Nanobody edits against proteasome assembly chaperone 4

The target is proteasome assembly chaperone 4 from Galerucinae, and the binder is a nanobody, with both chains numbered sequentially as shown.

Target sequence: MTKTSGEQHIEYVPSKLLTNIFQLDVLERKITCQVIKMKDSVIIYVNENDTPEFNNLALAMKDRYSSEPISTVLVGDFNEDFSKNTTSKLCKKLNKVVFLSCNVSQDRLLMPLLEKQIYEKIKSSPDMF

Starting nanobody: QVQLVESGGGSVQAGGSLRLSCAASGQTSSTLLYGWFRQAPGKEREGVAALLVVVGQTYYADSVKGRFTVSLDNAKNTVYLQMNSLKPEDTALYYCAAVLKLGGGGGYPGAEMYWGQGTQVTVSA

The two are predicted to dock like this:
Amino acid sequence: MTKTSGEQHIEYVPSKLLTNIFQLDVLERKITCQVIKMKDSVIIYVNENDTPEFNNLALAMKDRYSSEPISTVLVGDFNEDFSKNTTSKLCKKLNKVVFLSCNVSQDRLLMPLLEKQIYEKIKSSPDMF
Amino acid sequence: QVQLVESGGGSVQAGGSLRLSCAASGQTSSTLLYGWFRQAPGKEREGVAALLVVVGQTYYADSVKGRFTVSLDNAKNTVYLQMNSLKPEDTALYYCAAVLKLGGGGGYPGAEMYWGQGTQVTVSA
């Protein structure tokens, strides 16, 4: 066995995290959302395929000088305006630090409807977030 | 609050490897994410790799996927970036960053992003 290179290294995770999964039907496309809920932060994965991709990550957090959150793309080329705007809105609505990993084909008609359905899910099932 | 100190930069020929280290000190237990960013002259800073600490999930930019690996030694509070198959376009100043959950001090729930000073990586043809 070679001991080269490049392996992911995770030392210890002391507790199990609450994970909630739901499916959305948007323009007849099936989109899976996975939410990892923590006290003051949340990780939201949005994927269209059964094989998750981890190419995009955005962050939003409260700004100490404004009521509007600060948002930024940490990794990836996903539509920057959508990623930052959606992550910022989620941060404000949930009052939490939000990490959003959105891996859905960018479609002008799809993305606003997807965002709306995520908001409706927060409204109907807030305990999942 | 946390302080981040990068090391391991240098010059290497294309196809070579380097390992960057980022030693974190201070309130490291509040860290939600460690990330590596780079900035080439005349270009905007871009994220190349990140690790979400609680879940251990890693993220990579398409330009480095399969060549770069981010990892964390939690006992040493040190995050690494292993860079293999280096190309001249990887030449940049590489920064370590951390996102910390804020709480307790001001009673304000939020986060803050901290940056290291950067370490230069130069890849010659």

The structures and binding effects described on this page were all computed by structure-based prediction; none was measured.

The first candidate carried two edits, leucine 33 to phenylalanine in CDR1 and valine 53 to lysine in CDR2. Predicted affinity rose, so this pair became the reference. In the starting nanobody, Leu33 lay against the target's Leu74 and Phe99, two strand residues. Phe33 kept both and also reached the target's Leu57. Position 53 had no steady contact with the target as valine or as lysine. The larger aromatic ring probably covers more of this greasy surface, although the two edits were not separated, so Lys53 may have contributed in some way the contacts don't show.

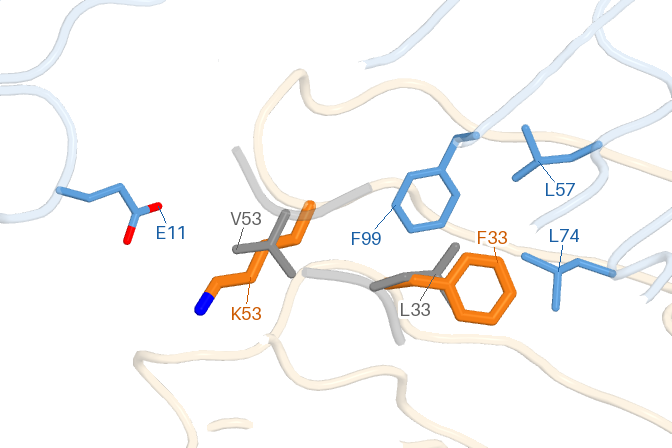
Leucine 33 to phenylalanine and valine 53 to lysine, with the old side chains in gray, the new ones in orange and the target's Glu11, Leu57, Leu74 and Phe99 in blue. Throughout, dashed lines are the polar contacts of just the one model drawn; only those that persist from model to model count as bonds in the text.

The next candidate changed the new lysine: lysine 53 to tyrosine, in CDR2. By the model it was less likely to bind, and the reference stayed as it was. Neither side chain held a steady contact with the target, but the predicted pose moved. The binder's Tyr59 gave up its packing on the target's Tyr45 and picked up Asn56, while the binder's Ala111 came away from the target's Met61. A bulky ring at position 53 may disturb how the neighboring loop settles, but the contacts give only indirect support for that.

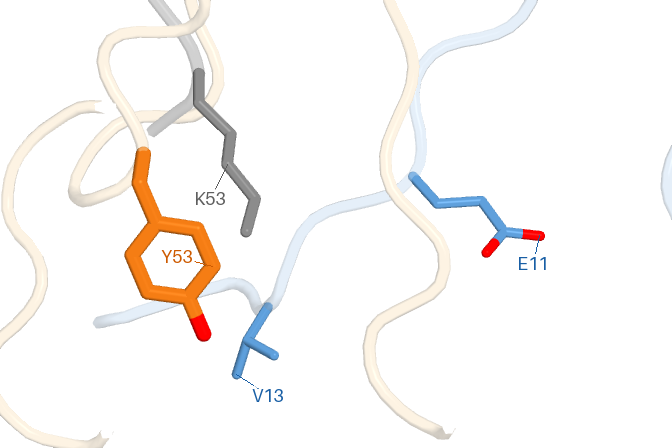
Lysine 53 to tyrosine, with the target's Glu11 and Val13.

Two loops were edited together in the following candidate: glutamine 57 to arginine in CDR2 and proline 109 to alanine in CDR3. The combination is predicted to be damaging, and the reference was kept. Both new side chains held the old contacts, Arg57 on the target's Phe54 and Ala109 on the target's Asp40. The differences appeared nearby. The binder's Tyr60 lost a backbone-to-backbone hydrogen bond with Phe54 of the target, and the binder's Asp62 lost its hydrogen bond to the target's Asn55, though the binder's Lys65 gained one to that same asparagine. These losses may account for the drop, but they can't be assigned to either edit.

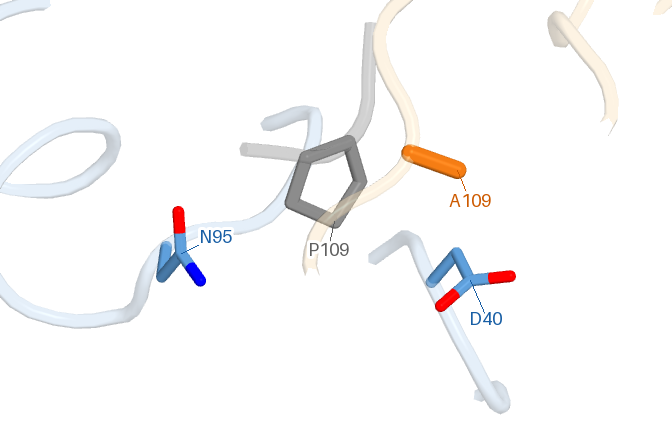
Proline 109 to alanine, with the target's Asp40 and Asn95.

Valine 55 to methionine in CDR2 was then paired with proline 109 to aspartate in CDR3. Predicted affinity fell, and the reference did not change. Val55 had packed on the target's Ile36 and Ile43, both strand residues; Met55 kept only Ile36. Pro109 had rested on the target's Asp40, whereas Asp109 formed a salt bridge with the target's Arg64. The whole pose shifted, and the binder lost Tyr60's backbone hydrogen bond with Phe54, Asp62's hydrogen bond to Asn55 and Ala111's packing on Val97. Some contacts were gained elsewhere, including the binder's Leu32 on the target's Val97. The new salt bridge was evidently not enough to offset the rest, whichever edit caused it.

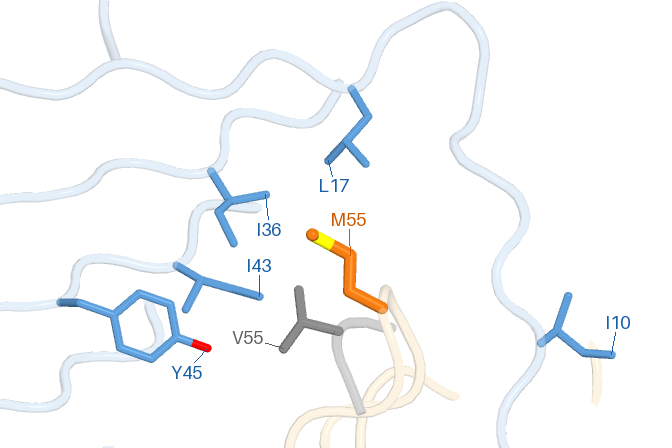
Valine 55 to methionine, with the target's Ile10, Leu17, Ile36, Ile43 and Tyr45.

A single edit followed in CDR2, leucine 52 to isoleucine. It is computed to be strongly unfavorable, so the reference stood. Leu52 had packed on the target's Ile43 and Phe99, and Ile52 touched both of those plus Leu57. The losses came from CDR3, where the binder's Ala111 left the target's Val97 and Met113 left Leu74. Leucine and isoleucine are equally greasy and equal in size but branch at different points, so shape is the likelier issue. Even so, the local contacts do not explain a fall this large.

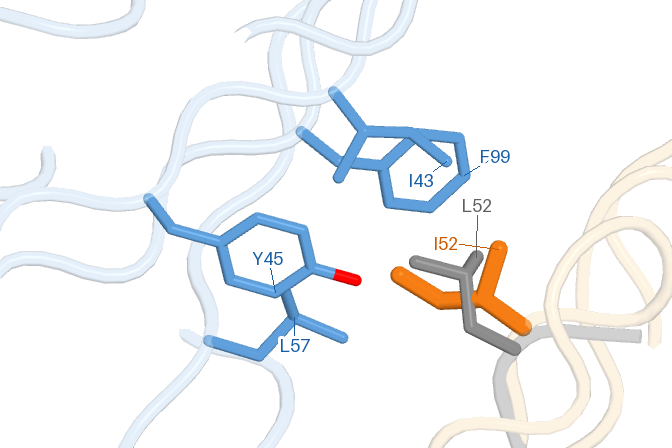
Leucine 52 to isoleucine, with the target's Ile43, Tyr45, Leu57 and Phe99.

Another pair joined phenylalanine 33 to proline in CDR1 with tyrosine 59 to serine in CDR2. Predicted affinity was far lower, and the reference was retained. Before the edits, Phe33 packed on the target's Leu57, Leu74 and Phe99, while Tyr59 packed on Tyr45, Phe54, Leu57 and Val75 and hydrogen-bonded to Tyr45. The model could not place either replacement with confidence. Removing two aromatic side chains at once probably strips away much of the greasy contact, but the pair does not show which loss mattered more.

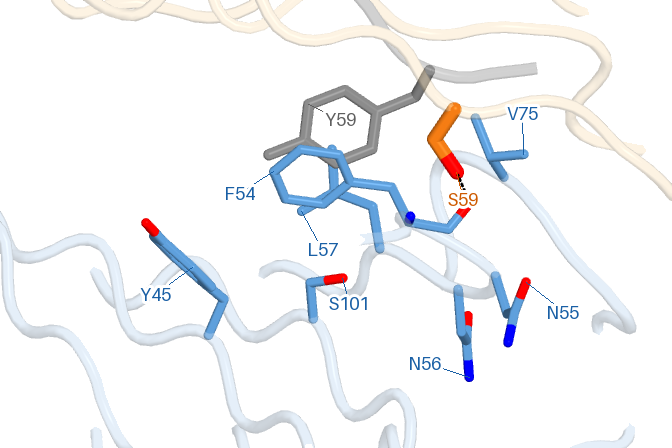
Tyrosine 59 to serine, with the target's Tyr45, Phe54, Asn55, Asn56, Leu57, Val75 and Ser101.

Position 57 came up again with glutamine 57 to tryptophan in CDR2, alongside proline 109 to asparagine in CDR3. This candidate was much less likely to bind, by the model, and did not replace the reference. On their own terms both edits gained contacts: Trp57 reached the target's Ile36 and Tyr45 as well as Phe54, and Asn109 kept Asp40 while its side chain hydrogen-bonded to the backbone of the target's Asn95. Yet the pose moved. The binder's Tyr59 lost both its packing and its hydrogen bond to Tyr45, and Tyr60 lost its backbone hydrogen bond with Phe54. A side chain as large as tryptophan may have pushed its neighbors aside, though Asn109 could share the blame.

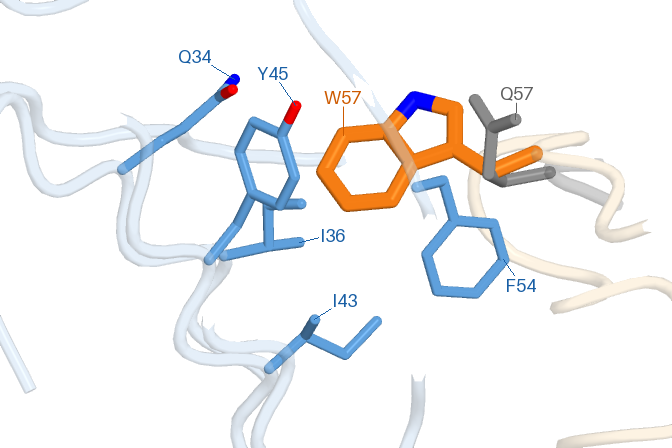
Glutamine 57 to tryptophan, with the target's Gln34, Ile36, Ile43, Tyr45 and Phe54.

Tyrosine 59 to asparagine in CDR2 was tried with tyrosine 108 to valine in CDR3. The pair is predicted to be severely damaging, leaving the reference in place. Tyr59 had the contacts already described with the target's Tyr45, Phe54, Leu57 and Val75, and Tyr108 lay along the target's Lys62, a loop residue. Neither Asn59 nor Val108 received a reliable position. Asparagine is small and polar, which is a poor match for a mostly greasy patch, but the loss of the second tyrosine may also have counted.

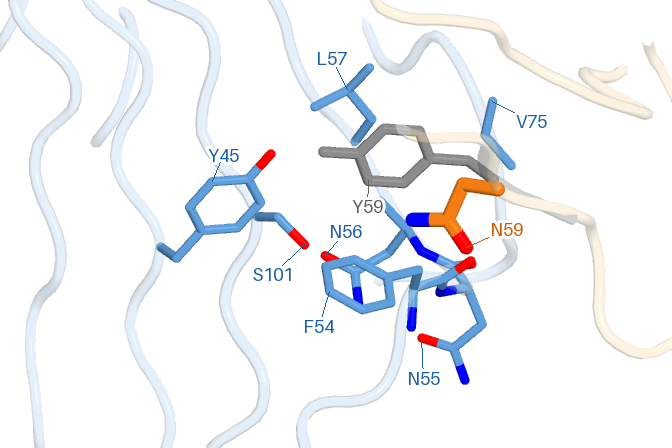
Tyrosine 59 to asparagine, laid onto the earlier design's pose, with the target's Tyr45, Phe54, Asn55, Asn56, Leu57, Val75 and Ser101.

Next came valine 54 to isoleucine, alone in CDR2. Predicted affinity fell sharply, and the reference held. Val54 had packed on the target's Leu17 and Met38, both in loops; Ile54 kept Met38 but lost Leu17. The binder's Asp62 also lost its hydrogen bond to the target's Asn55. Isoleucine is only one carbon larger than valine, so the site may have little room to spare.

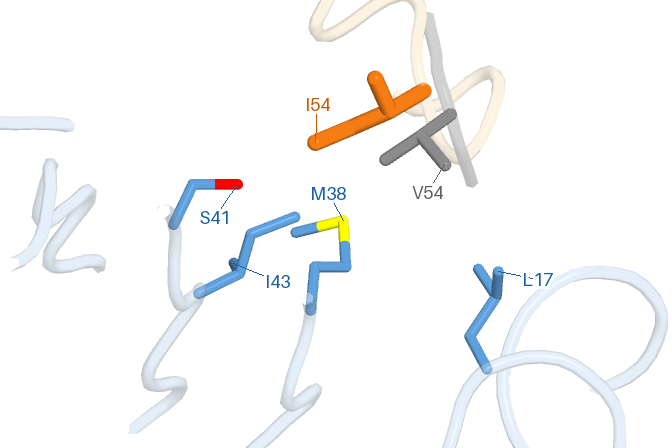
Valine 54 to isoleucine, with the target's Leu17, Met38, Ser41 and Ile43.

The neighboring residue was edited in the same spirit of small change: valine 55 to leucine, in CDR2. It is computed to be highly unfavorable, and the reference was unchanged. Val55 sat against the target's Ile36 and Ile43. Leu55 stayed on Ile36 but exchanged Ile43 for Leu17. The greasy character was preserved, so the longer side chain's size or shape is the more likely problem.

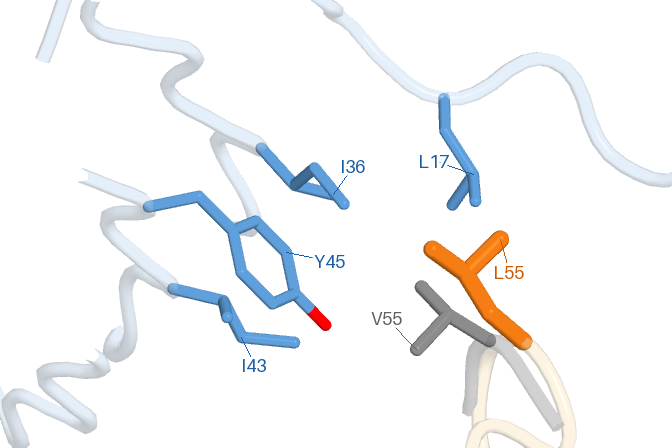
Valine 55 to leucine, with the target's Leu17, Ile36, Ile43 and Tyr45.

Tyrosine 59 to phenylalanine, in CDR2, removed a single hydroxyl group. It is predicted to be advantageous, and this candidate became the reference. Tyr59 had hydrogen-bonded to and packed on the target's Tyr45, and both contacts went. Phe59 kept its packing on the target's Phe54, Leu57 and Val75. The hydrogen bond was apparently worth less to the model than a fully greasy ring in a mostly greasy setting.

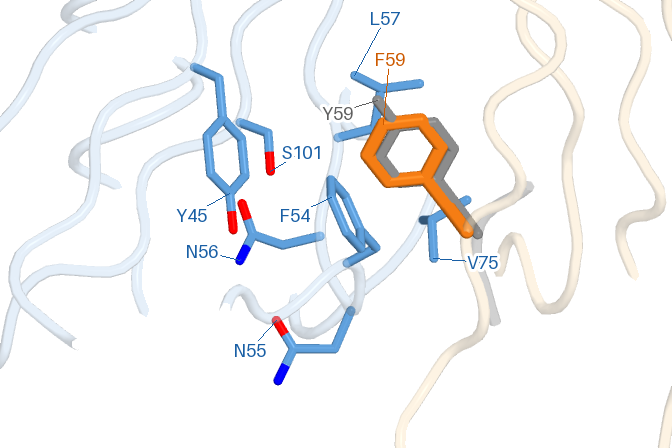
Tyrosine 59 to phenylalanine, with the target's Tyr45, Phe54, Asn55, Asn56, Leu57, Val75 and Ser101.

With Phe59 now in place, proline 109 to valine was tried alone in CDR3. The edit is predicted to be tolerated: affinity came out about level, and the reference was not replaced. Both Pro109 and Val109 packed on the target's Asp40, and the binder's Asp62 gained packing on the target's Asn55. One modest greasy side chain had taken the place of another with the same main contact, which fits the small effect.

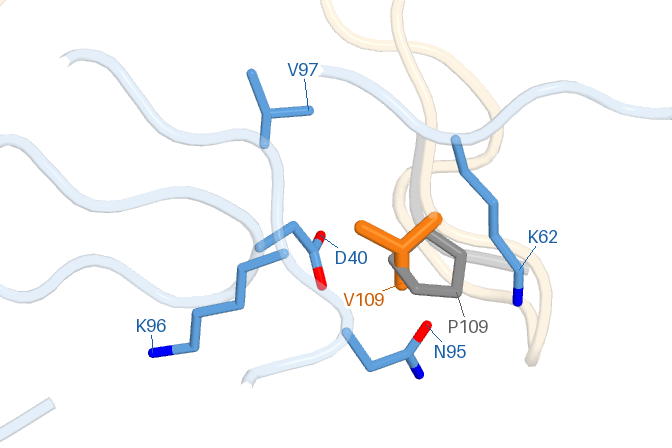
Proline 109 to valine, with the target's Asp40, Lys62, Asn95, Lys96 and Val97.

Phenylalanine 59 to glycine, in CDR2, then took the ring away altogether. Predicted affinity was far lower, and Phe59 stayed in the reference. Where Phe59 had packed on the target's Phe54, Leu57 and Val75, Gly59 made only faint contact with Phe54 and Val75. The pose shifted and some contacts formed elsewhere, including a salt bridge between the binder's Glu112 and the target's Arg64. Those gains did not compensate, probably because glycine has no side chain with which to fill the space.

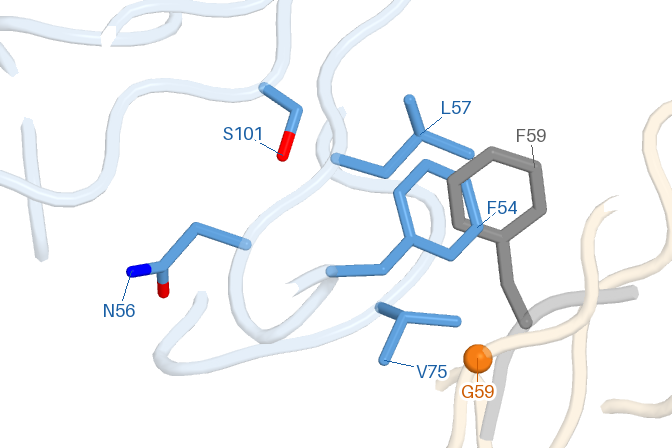
Phenylalanine 59 to glycine, with the target's Phe54, Asn56, Leu57, Val75 and Ser101.

In CDR3, valine 99 to glutamine put a polar side chain where a greasy one had been. By the model, the candidate was much less likely to bind, and the reference remained. Val99 had packed on the target's Leu59, a strand residue. Gln99 made only slight contact with Leu59, Met61 and Phe99 of the target, and the binder's Ala111 lost its packing on Met61 and Val97. A polar amide is likely to be a poor partner for such greasy neighbors.

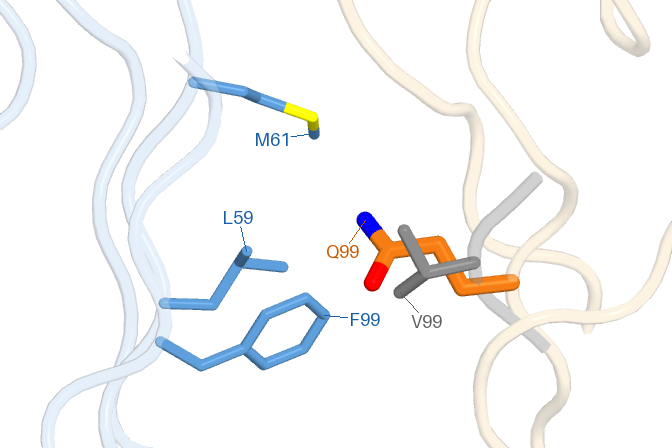
Valine 99 to glutamine, with the target's Leu59, Met61 and Phe99.

Valine 55 to tyrosine tested a large aromatic side chain at that CDR2 position. It is predicted to be very damaging, so the reference kept its valine. Val55 had been packing on the target's Val13, Ile36 and Ile43; Tyr55 held on to Ile36, gained Leu17 and lost the other two. The ring is probably too big to sit where valine did.

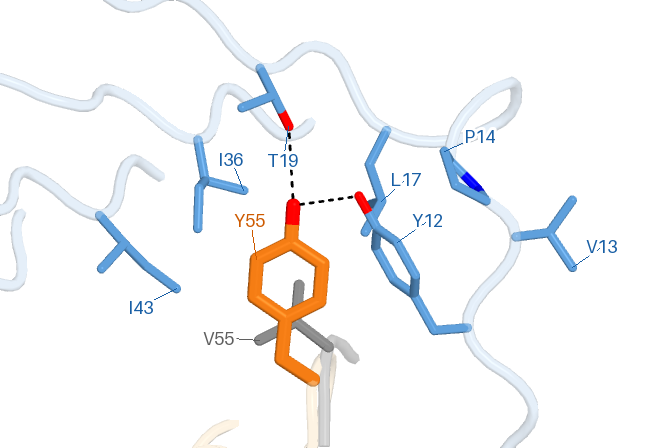
Valine 55 to tyrosine, with the target's Tyr12, Val13, Pro14, Leu17, Thr19, Ile36 and Ile43.

The next candidate combined phenylalanine 33 to glutamate in CDR1 with glycine 110 to isoleucine in CDR3. Predicted affinity was higher, and the pair entered the reference. Glu33 still packed on the target's Leu74 and Phe99 but no longer on Leu57. Gly110 had only grazed the target's Val97, while Ile110 packed on both Val97 and Lys96. The binder's Glu112 also formed a salt bridge with the target's Arg64, and Asp62 packed on Asn55. Ile110's added greasy surface is a plausible source of the gain, but the edits were not tested apart, and the contacts do not reveal what Glu33 contributes.

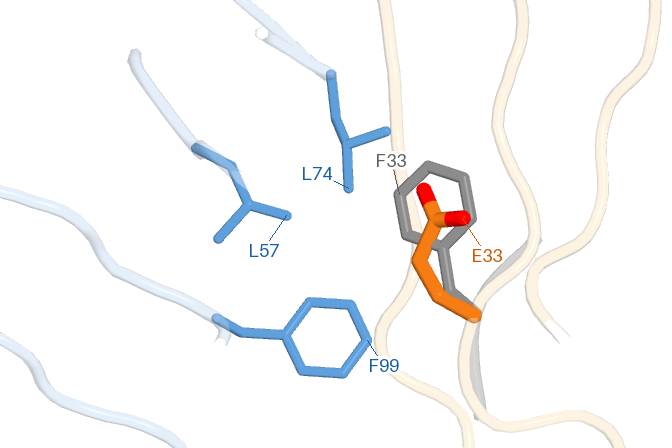
Phenylalanine 33 to glutamate, with the target's Leu57, Leu74 and Phe99.

Isoleucine 110 to phenylalanine followed in CDR3. Predicted affinity was essentially unchanged, and the reference kept isoleucine. Ile110 had packed on the target's Lys96 and Val97, whereas Phe110 turned to Lys62 and Arg64, and the binder's Met113 gained packing on Leu59. One set of contacts seems to have been traded for another of similar worth.

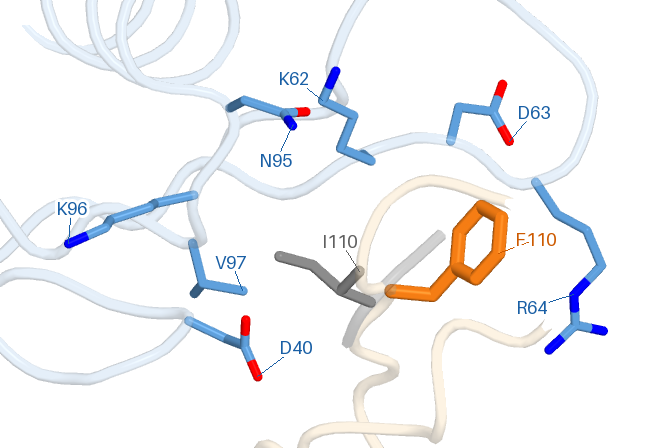
Isoleucine 110 to phenylalanine, with the target's Asp40, Lys62, Asp63, Arg64, Asn95, Lys96 and Val97.

The overall best is therefore the design with Glu33, Lys53, Phe59 and Ile110, whose predicted affinity is far higher than that of the starting nanobody.

Best design: QVQLVESGGGSVQAGGSLRLSCAASGQTSSTLEYGWFRQAPGKEREGVAALLKVVGQTFYADSVKGRFTVSLDNAKNTVYLQMNSLKPEDTALYYCAAVLKLGGGGGYPIAEMYWGQGTQVTVSA

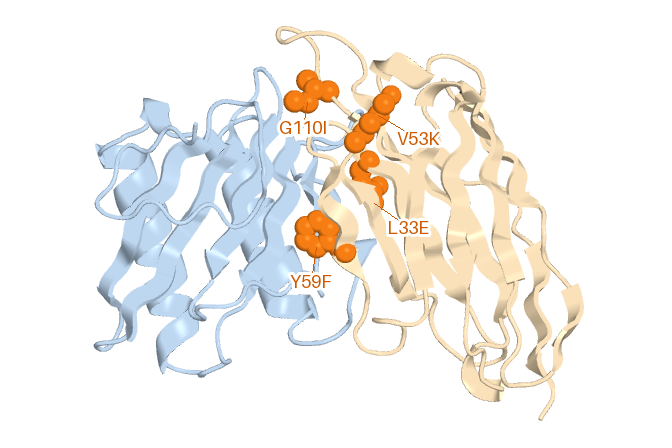
The whole final complex, with the target in pale blue, the binder in pale orange and the side chains that differ from the start as orange spheres.

What the predictions favor against this target is a compact, greasy center with charged contacts around it. In CDR2, Leu52, Val54 and Val55 pack on the target's strands and on its Leu17 and Met38, and they are best left alone: close greasy relatives scored far worse at all three, and the larger tyrosine did so at 55. Position 59 calls for an aromatic ring, with phenylalanine preferred to tyrosine. Glycine there was clearly poor, and serine and asparagine fared badly too, though each came with a second edit. In CDR3, Val99 should stay small and greasy against the target's Leu59, since glutamine was strongly disfavored.

Other positions carry more doubt. Position 33 was improved in company with other edits, first as phenylalanine and then as glutamate, so its ideal side chain is unsettled. Position 110 accepts isoleucine or phenylalanine about equally, and filling it looks better than leaving glycine, though that gain was shared with Glu33. Position 109 tolerates proline or valine; alanine, aspartate and asparagine appeared only in losing pairs. Lysine is preferred to tyrosine at 53, for no clear contact reason, and replacing Gln57 with arginine or tryptophan has no support so far. Around the rim, the best design pairs the binder's Lys101 with the target's Asp40, Glu112 with Arg64, and Asp62 with Asn55. Those charged and polar partners are sensible to keep, although none was edited directly.